Researcher: The target is a pentatricopeptide repeat-containing protein from Rubus argutus: MKDLDCKANTVTYNVLMQMFAESKSTDMVLKLKKEMDENEVEPNGNTYKVLISMYCAMGHWNNAYKFCREMIEEKCLKPSMPVYEMVLKQLRKAGQLRKHEELVETMVDRGFATRPLAV

The starting minibinder is: MSRRKRELKKIIKIIERSIIKKRKRNKKQNKVIKPKFYKSLRKLSVEQLRSVARVLIRSLRRAKKK

The two are predicted to dock like this:
Amino acid sequence: MKDLDCKANTVTYNVLMQMFAESKSTDMVLKLKKEMDENEVEPNGNTYKVLISMYCAMGHWNNAYKFCREMIEEKCLKPSMPVYEMVLKQLRKAGQLRKHEELVETMVDRGFATRPLAV
Amino acid sequence: MSRRKRELKKIIKIIERSIIKKRKRNKKQNKVIKPKFYKSLRKLSVEQLRSVARVLIRSLRRAKKK
């Protein structure tokens, strides 16, 4: 009922980001993420799932890794196991063994995962 | 049809037109608006849909400028 006073929230941004990610409009997804941050709208797990999934599908392991670390370190959000494994898989495929170990260490240090017996 | 349902349809139409207007005419019918997106919009309140429309229009306008 408060049509003019309803502020954009996390759902608003996630819906639009998902649409643009599906149409491969990466620049629009990033602009929305930036606007979300500027307006102090808190990203949630779905926000990062959209970003990380998009970059993993593009083979852009560096951006996927960057947003996964932002999720954990800046926003204190636990990645779901599918999201975490998606990033690890991209890092392995890219030969980024150092980054792979760093992410495992971070997840273990935060209590979000246990260290695997074998890499 | 209730008054709220009519408002929902109006706002969704505005969103559709904004997306289609951004796309070149040749591509607006092909792929920008997926059925899953409409399902997501229909779950939102009228207030949330207005927020989606407002953010969408603003973001498309900013993309044109820079």

Modeller: All structures and binding outcomes here are computational estimates, and none has been measured.

Researcher: Could Q48H, in the binder's third helix, boost binding?

Modeller: No, it likely reduces binding. Q48 only grazes target C6, N9, V11 and T12, yet with histidine no reliable complex is predicted. Such light contacts don't explain the loss.

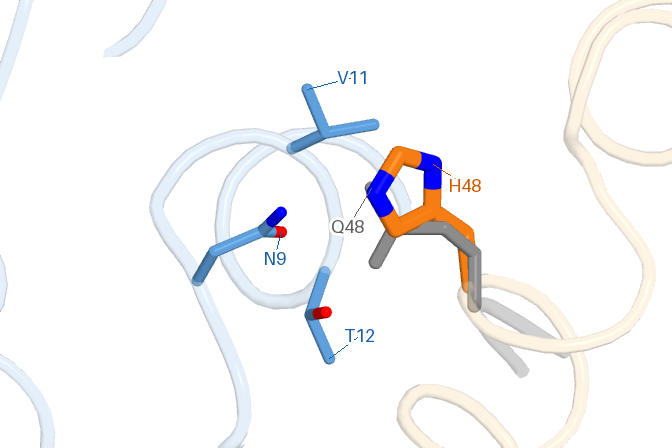
Q48H near target N9, V11 and T12, with the old side chain gray, the new one orange and target residues blue. Here and below, any dashes link polar atoms that lie close in one sampled model; only those that persist from model to model count as bonds in the text.

Researcher: With Q48E instead, does the binder become less sticky?

Modeller: No, it is predicted to be about equally sticky. Glutamate still brushes target N9 and T12. Elsewhere, binder I15 meets target M19, while binder R23 loses its hydrogen bond to target S23. The starting design stays.

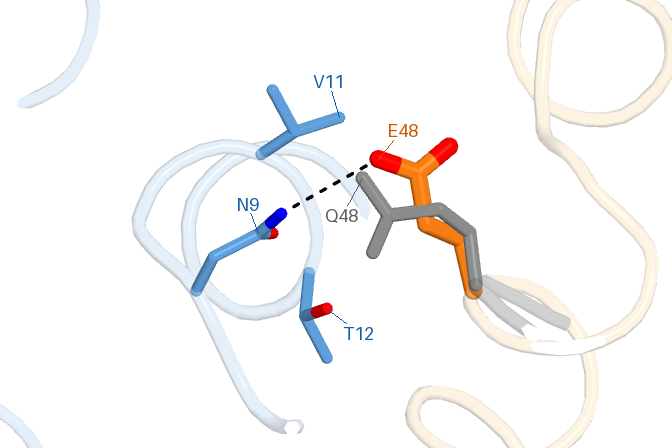
Q48E near target N9, V11 and T12.

Researcher: Suppose V52A were present. Would this be a poorer binder?

Modeller: Yes, a far poorer one in the prediction. V52, in helix 3, rests against target T12 and L16, and alanine leaves no dependable placement. Valine's two extra methyl groups probably supply an important hydrophobic contact.

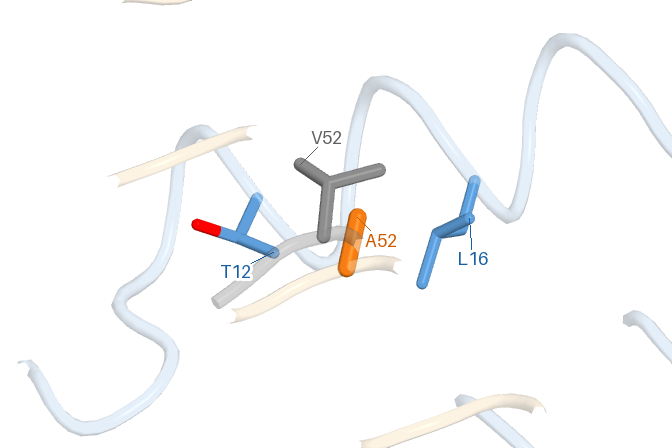
V52A beside target T12 and L16.

Researcher: Could Q48T strengthen binding?

Modeller: No, it is expected to weaken it. The binder docks differently, with threonine touching and hydrogen-bonding to target E35, away from glutamine's former neighbours. A new hydrogen bond need not mean a better interface.

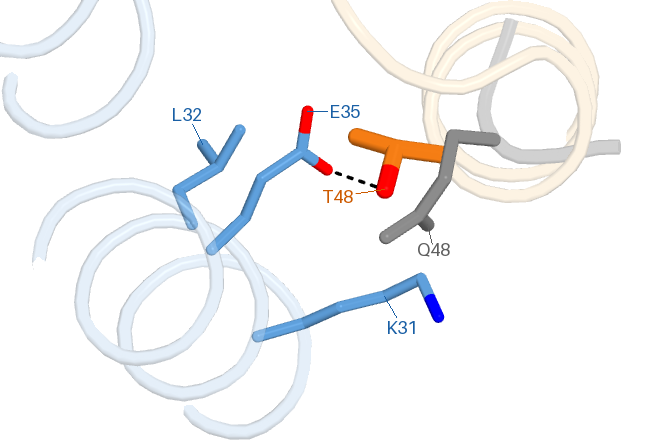
Q48T near target K31, L32 and E35, with the old binder laid onto the new pose.

Researcher: Does A63Y make the binder less sticky?

Modeller: No, predicted binding is about level. Near the end of helix 3, tyrosine lies against target M28 and K31, which alanine hardly reaches. Binder R23 loses its bond to target S23, and the mutation is not kept.

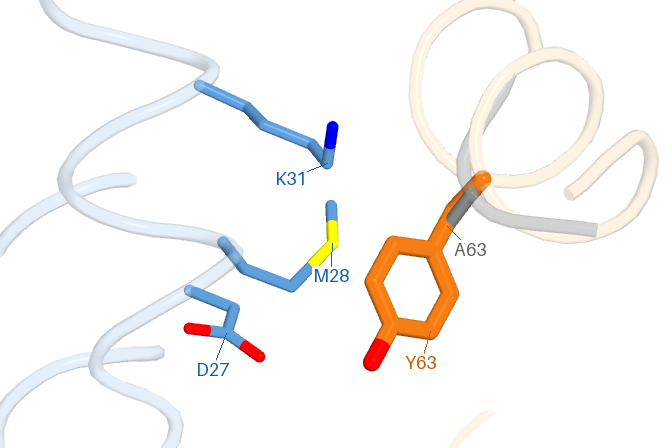
A63Y near target D27, M28 and K31.

Researcher: Suppose it carried E47D. Would it bind more poorly?

Modeller: No, it is modelled as about as good as before. The shorter acid in helix 3 lets go of target C6. Binder A63 gains contact with target M28, and the R23 hydrogen bond disappears again. The starting design remains the best design so far.

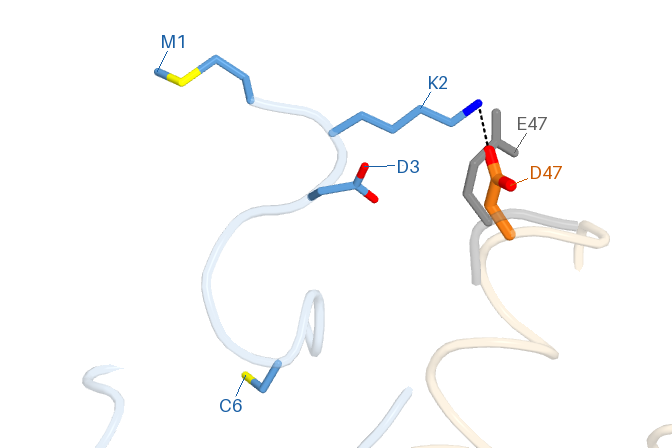
E47D near target M1, K2, D3 and C6.

Researcher: Could V46N boost binding?

Modeller: No, computed binding falls. Neither side chain at this helix 3 position touches the target consistently, so the contacts offer no explanation.

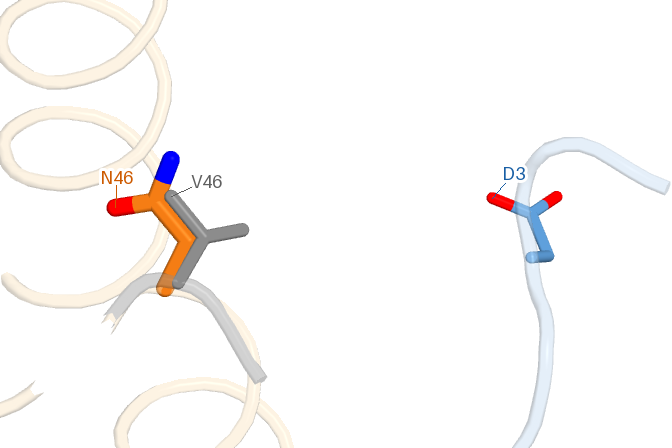
V46N shown with target D3.

Researcher: With K22L, is the binder less sticky?

Modeller: No, it is predicted to be stickier. In helix 1, lysine only skims target M28, whereas leucine nestles against it, plausibly a better match for a nonpolar methionine. Binder K31 replaces R23 in contacting target S23, and binder V55 leaves target T12. K22L is carried forward.

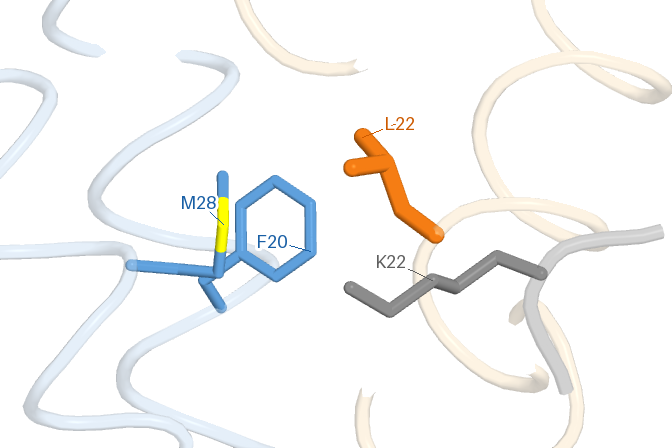
K22L near target F20 and M28.

Researcher: Suppose S51A were added. Would the binder be poorer?

Modeller: No, the prediction is a better one. This helix 3 position trades contact with target T12 for target A8. Alanine is small, nonpolar and favors helices, any of which may help. S51A joins K22L in the best design so far.

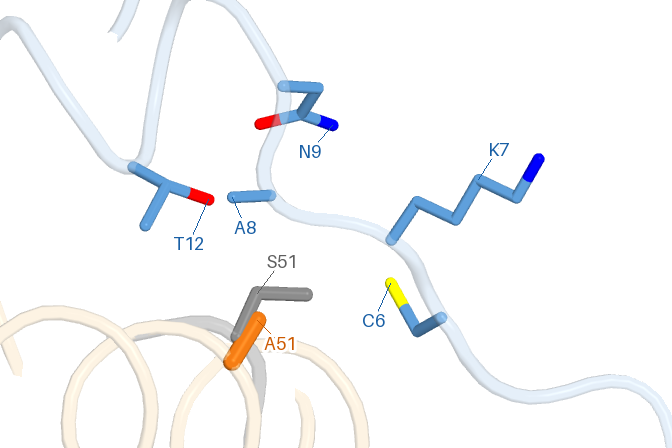
S51A near target C6, A8 and T12.

Researcher: Could A51L, R54F and R58I together boost binding?

Modeller: No, they are predicted to reduce it sharply, and no convincing complex emerges. Beforehand, binder A51 meets target A8, R54 hydrogen-bonds to the backbone of target C6, and R58 forms a salt bridge with target E35. Crowding or lost polar contacts along helix 3 could be responsible, but the effects can't be separated.

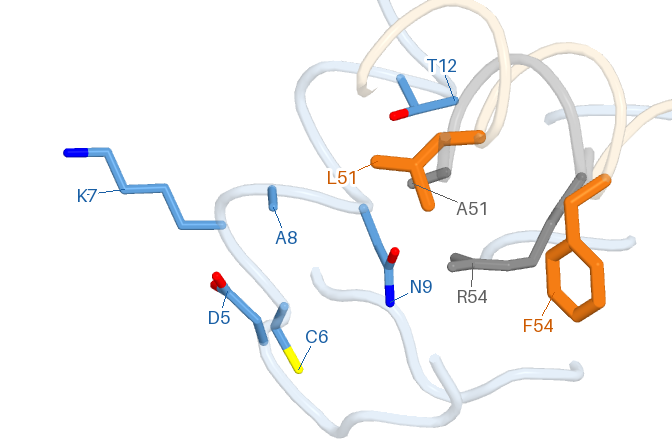
A51L and R54F near target C6, A8 and T12.

Researcher: Does the variant with E7V, E47S and R62E become less sticky?

Modeller: Yes, less sticky by prediction. Binder position 7, in helix 1, has no lasting target contact either way. In helix 3, serine keeps the contact with target C6, while position 62 switches its salt bridge from target E35 to target K31. No single mutation can be blamed.

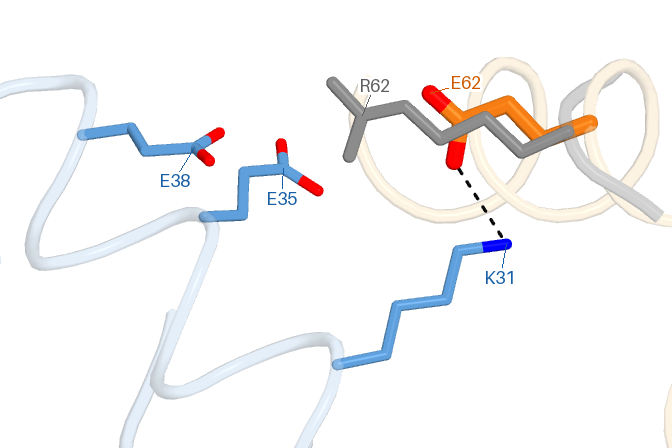
R62E near target K31, E35 and E38.

Researcher: Suppose R62I were the only change. Would binding be poorer?

Modeller: Yes, it is expected to be poorer. Arginine pairs with target E35, whereas isoleucine finds no stable partner, suggesting that the long, positive side chain matters.

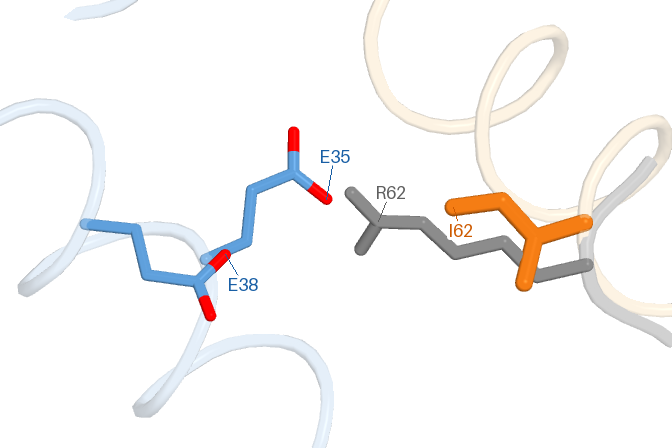
R62I near target E35 and E38.

Researcher: Could K34M, E47M and L56F improve binding?

Modeller: No, modelled binding drops. In a binder loop, M34 engages target M19 and E22, where lysine only grazes E22. M47 adds target D5 to C6, and F56 adds target M19 to L16 and F20. Binder K36 and F37 gain backbone hydrogen bonds to target E22, but K36 loses its salt bridge there, and binder L22 and K31 leave target M28 and S23. Those losses may outweigh the gains.

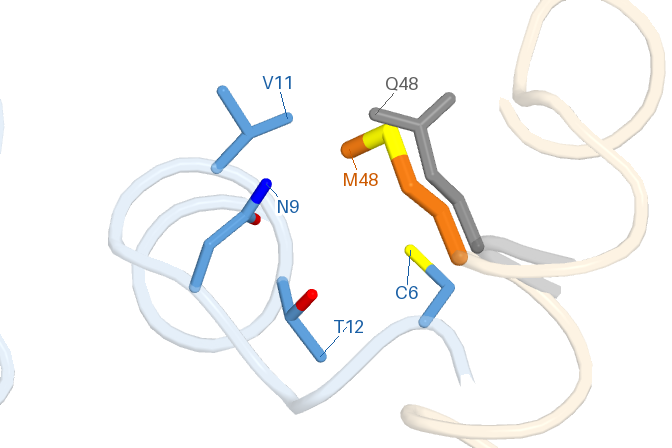

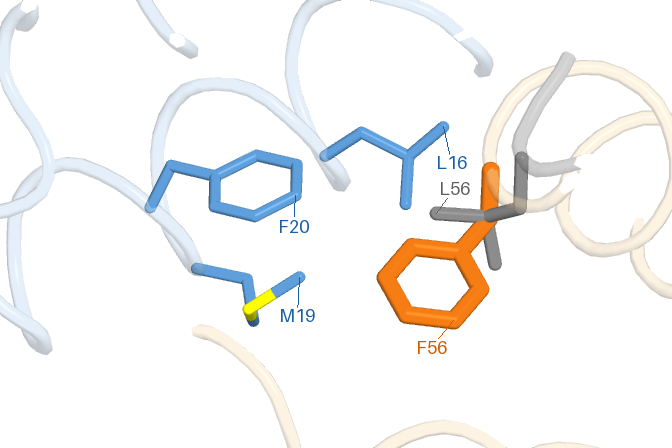

L56F beside target L16, M19 and F20.

Researcher: With Q48T on the best design so far, is the binder less sticky?

Modeller: No, here it is predicted to be about equally sticky. Threonine brushes target N9, V11 and T12, where glutamine brushes C6 and N9, and binder L22 loses target M28. It is not kept, but its differing outcomes suggest that the surrounding sequence matters.

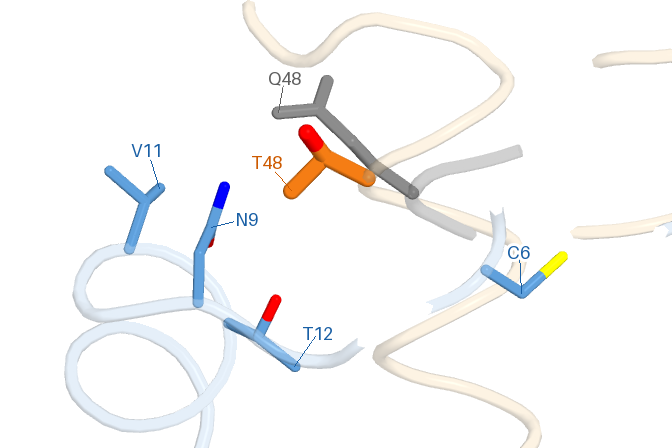
Q48T near target C6, N9, V11 and T12.

Researcher: Suppose R62E came alone. Would this be a poorer binder?

Modeller: Yes, a poorer one by prediction. The salt bridge with target E35 gives way to two neighbouring negative charges, which probably repel.

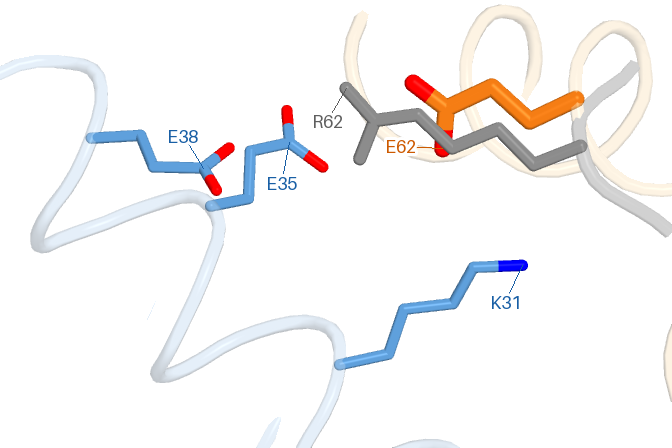
R62E near target K31, E35 and E38.

Researcher: Could V32R, K39R and S59F boost binding?

Modeller: Yes, they are predicted to boost it. In helix 3, serine scarcely reaches target M28, L32 and E35, while phenylalanine presses against those and target K31. Binder positions 32, in a loop, and 39, in helix 2, have no lasting target contact before or after. The ring covering a partly nonpolar patch is a plausible cause, though no variant isolates it. All three are carried forward.

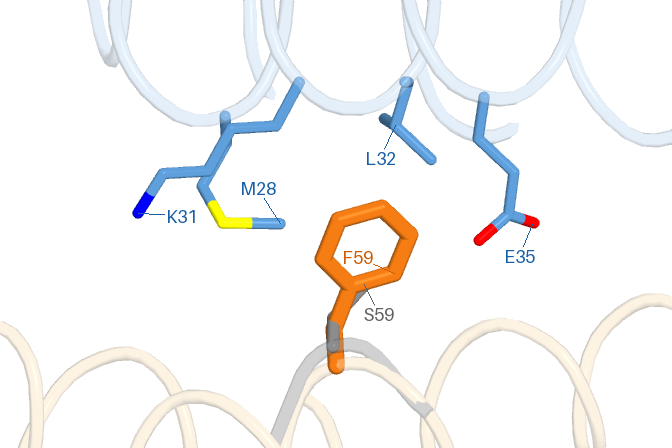
S59F beside target M28, K31, L32 and E35.

Researcher: With A51S, F59L and R62E, does the binder become less sticky?

Modeller: Yes, it is expected to be less sticky. Serine touches target T12 and bonds to the backbone of target C6, both of which alanine now only grazes. Leucine keeps target M28 and K31 and gains F20, but loses L32 and E35. Glutamate pairs with target K31 instead of E35, and binder V55 leaves target Y13. The result fits the earlier single mutations at 51 and 62, leaving leucine's share unknown.

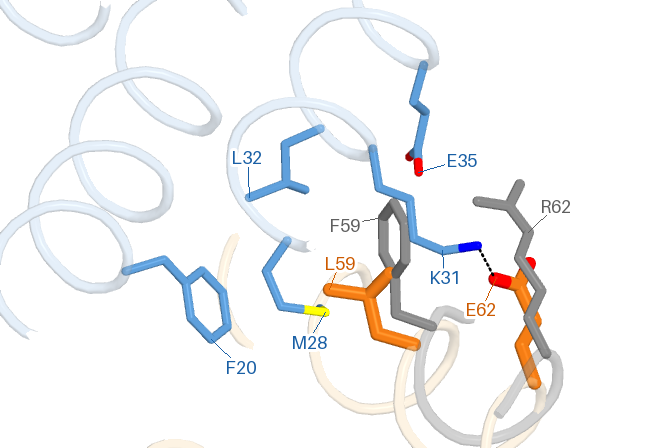
F59L and R62E near target F20, M28, K31, L32 and E35.

Researcher: Which design is best overall?

Modeller: The one with K22L, V32R, K39R, S51A and S59F, predicted to bind far better than the start: MSRRKRELKKIIKIIERSIIKLRKRNKKQNKRIKPKFYRSLRKLSVEQLRAVARVLIRFLRRAKKK

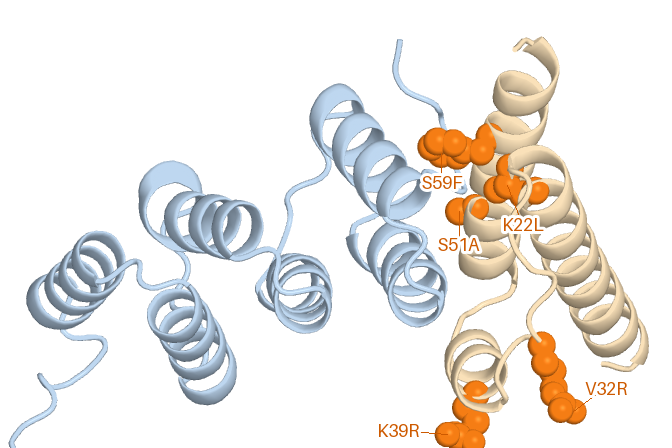
The final complex, with the target pale blue, the binder pale orange and side chains that differ from the start as orange spheres.

Researcher: What does this target want from a binder?

Modeller: The predictions favor a hydrophobic face: binder V52, V55 and L56 around target L16, binder I19 and F37 on target M19, and binder L22 and F59 on target M28. Small alanine is favored at binder position 51. Around that face they favor positive side chains, with binder R58 and R62 at target E35, K36 at target E22, and R54 at the backbone of target C6.

They disfavor shrinking V52 to alanine, replacing R62 with isoleucine or glutamate, and introducing V46N or Q48H. Predicted binding also falls sharply with A51L, R54F and R58I together, and with S40T, Q48M and L56R together, the latter perhaps because it puts a charge against nonpolar target L16 and F20.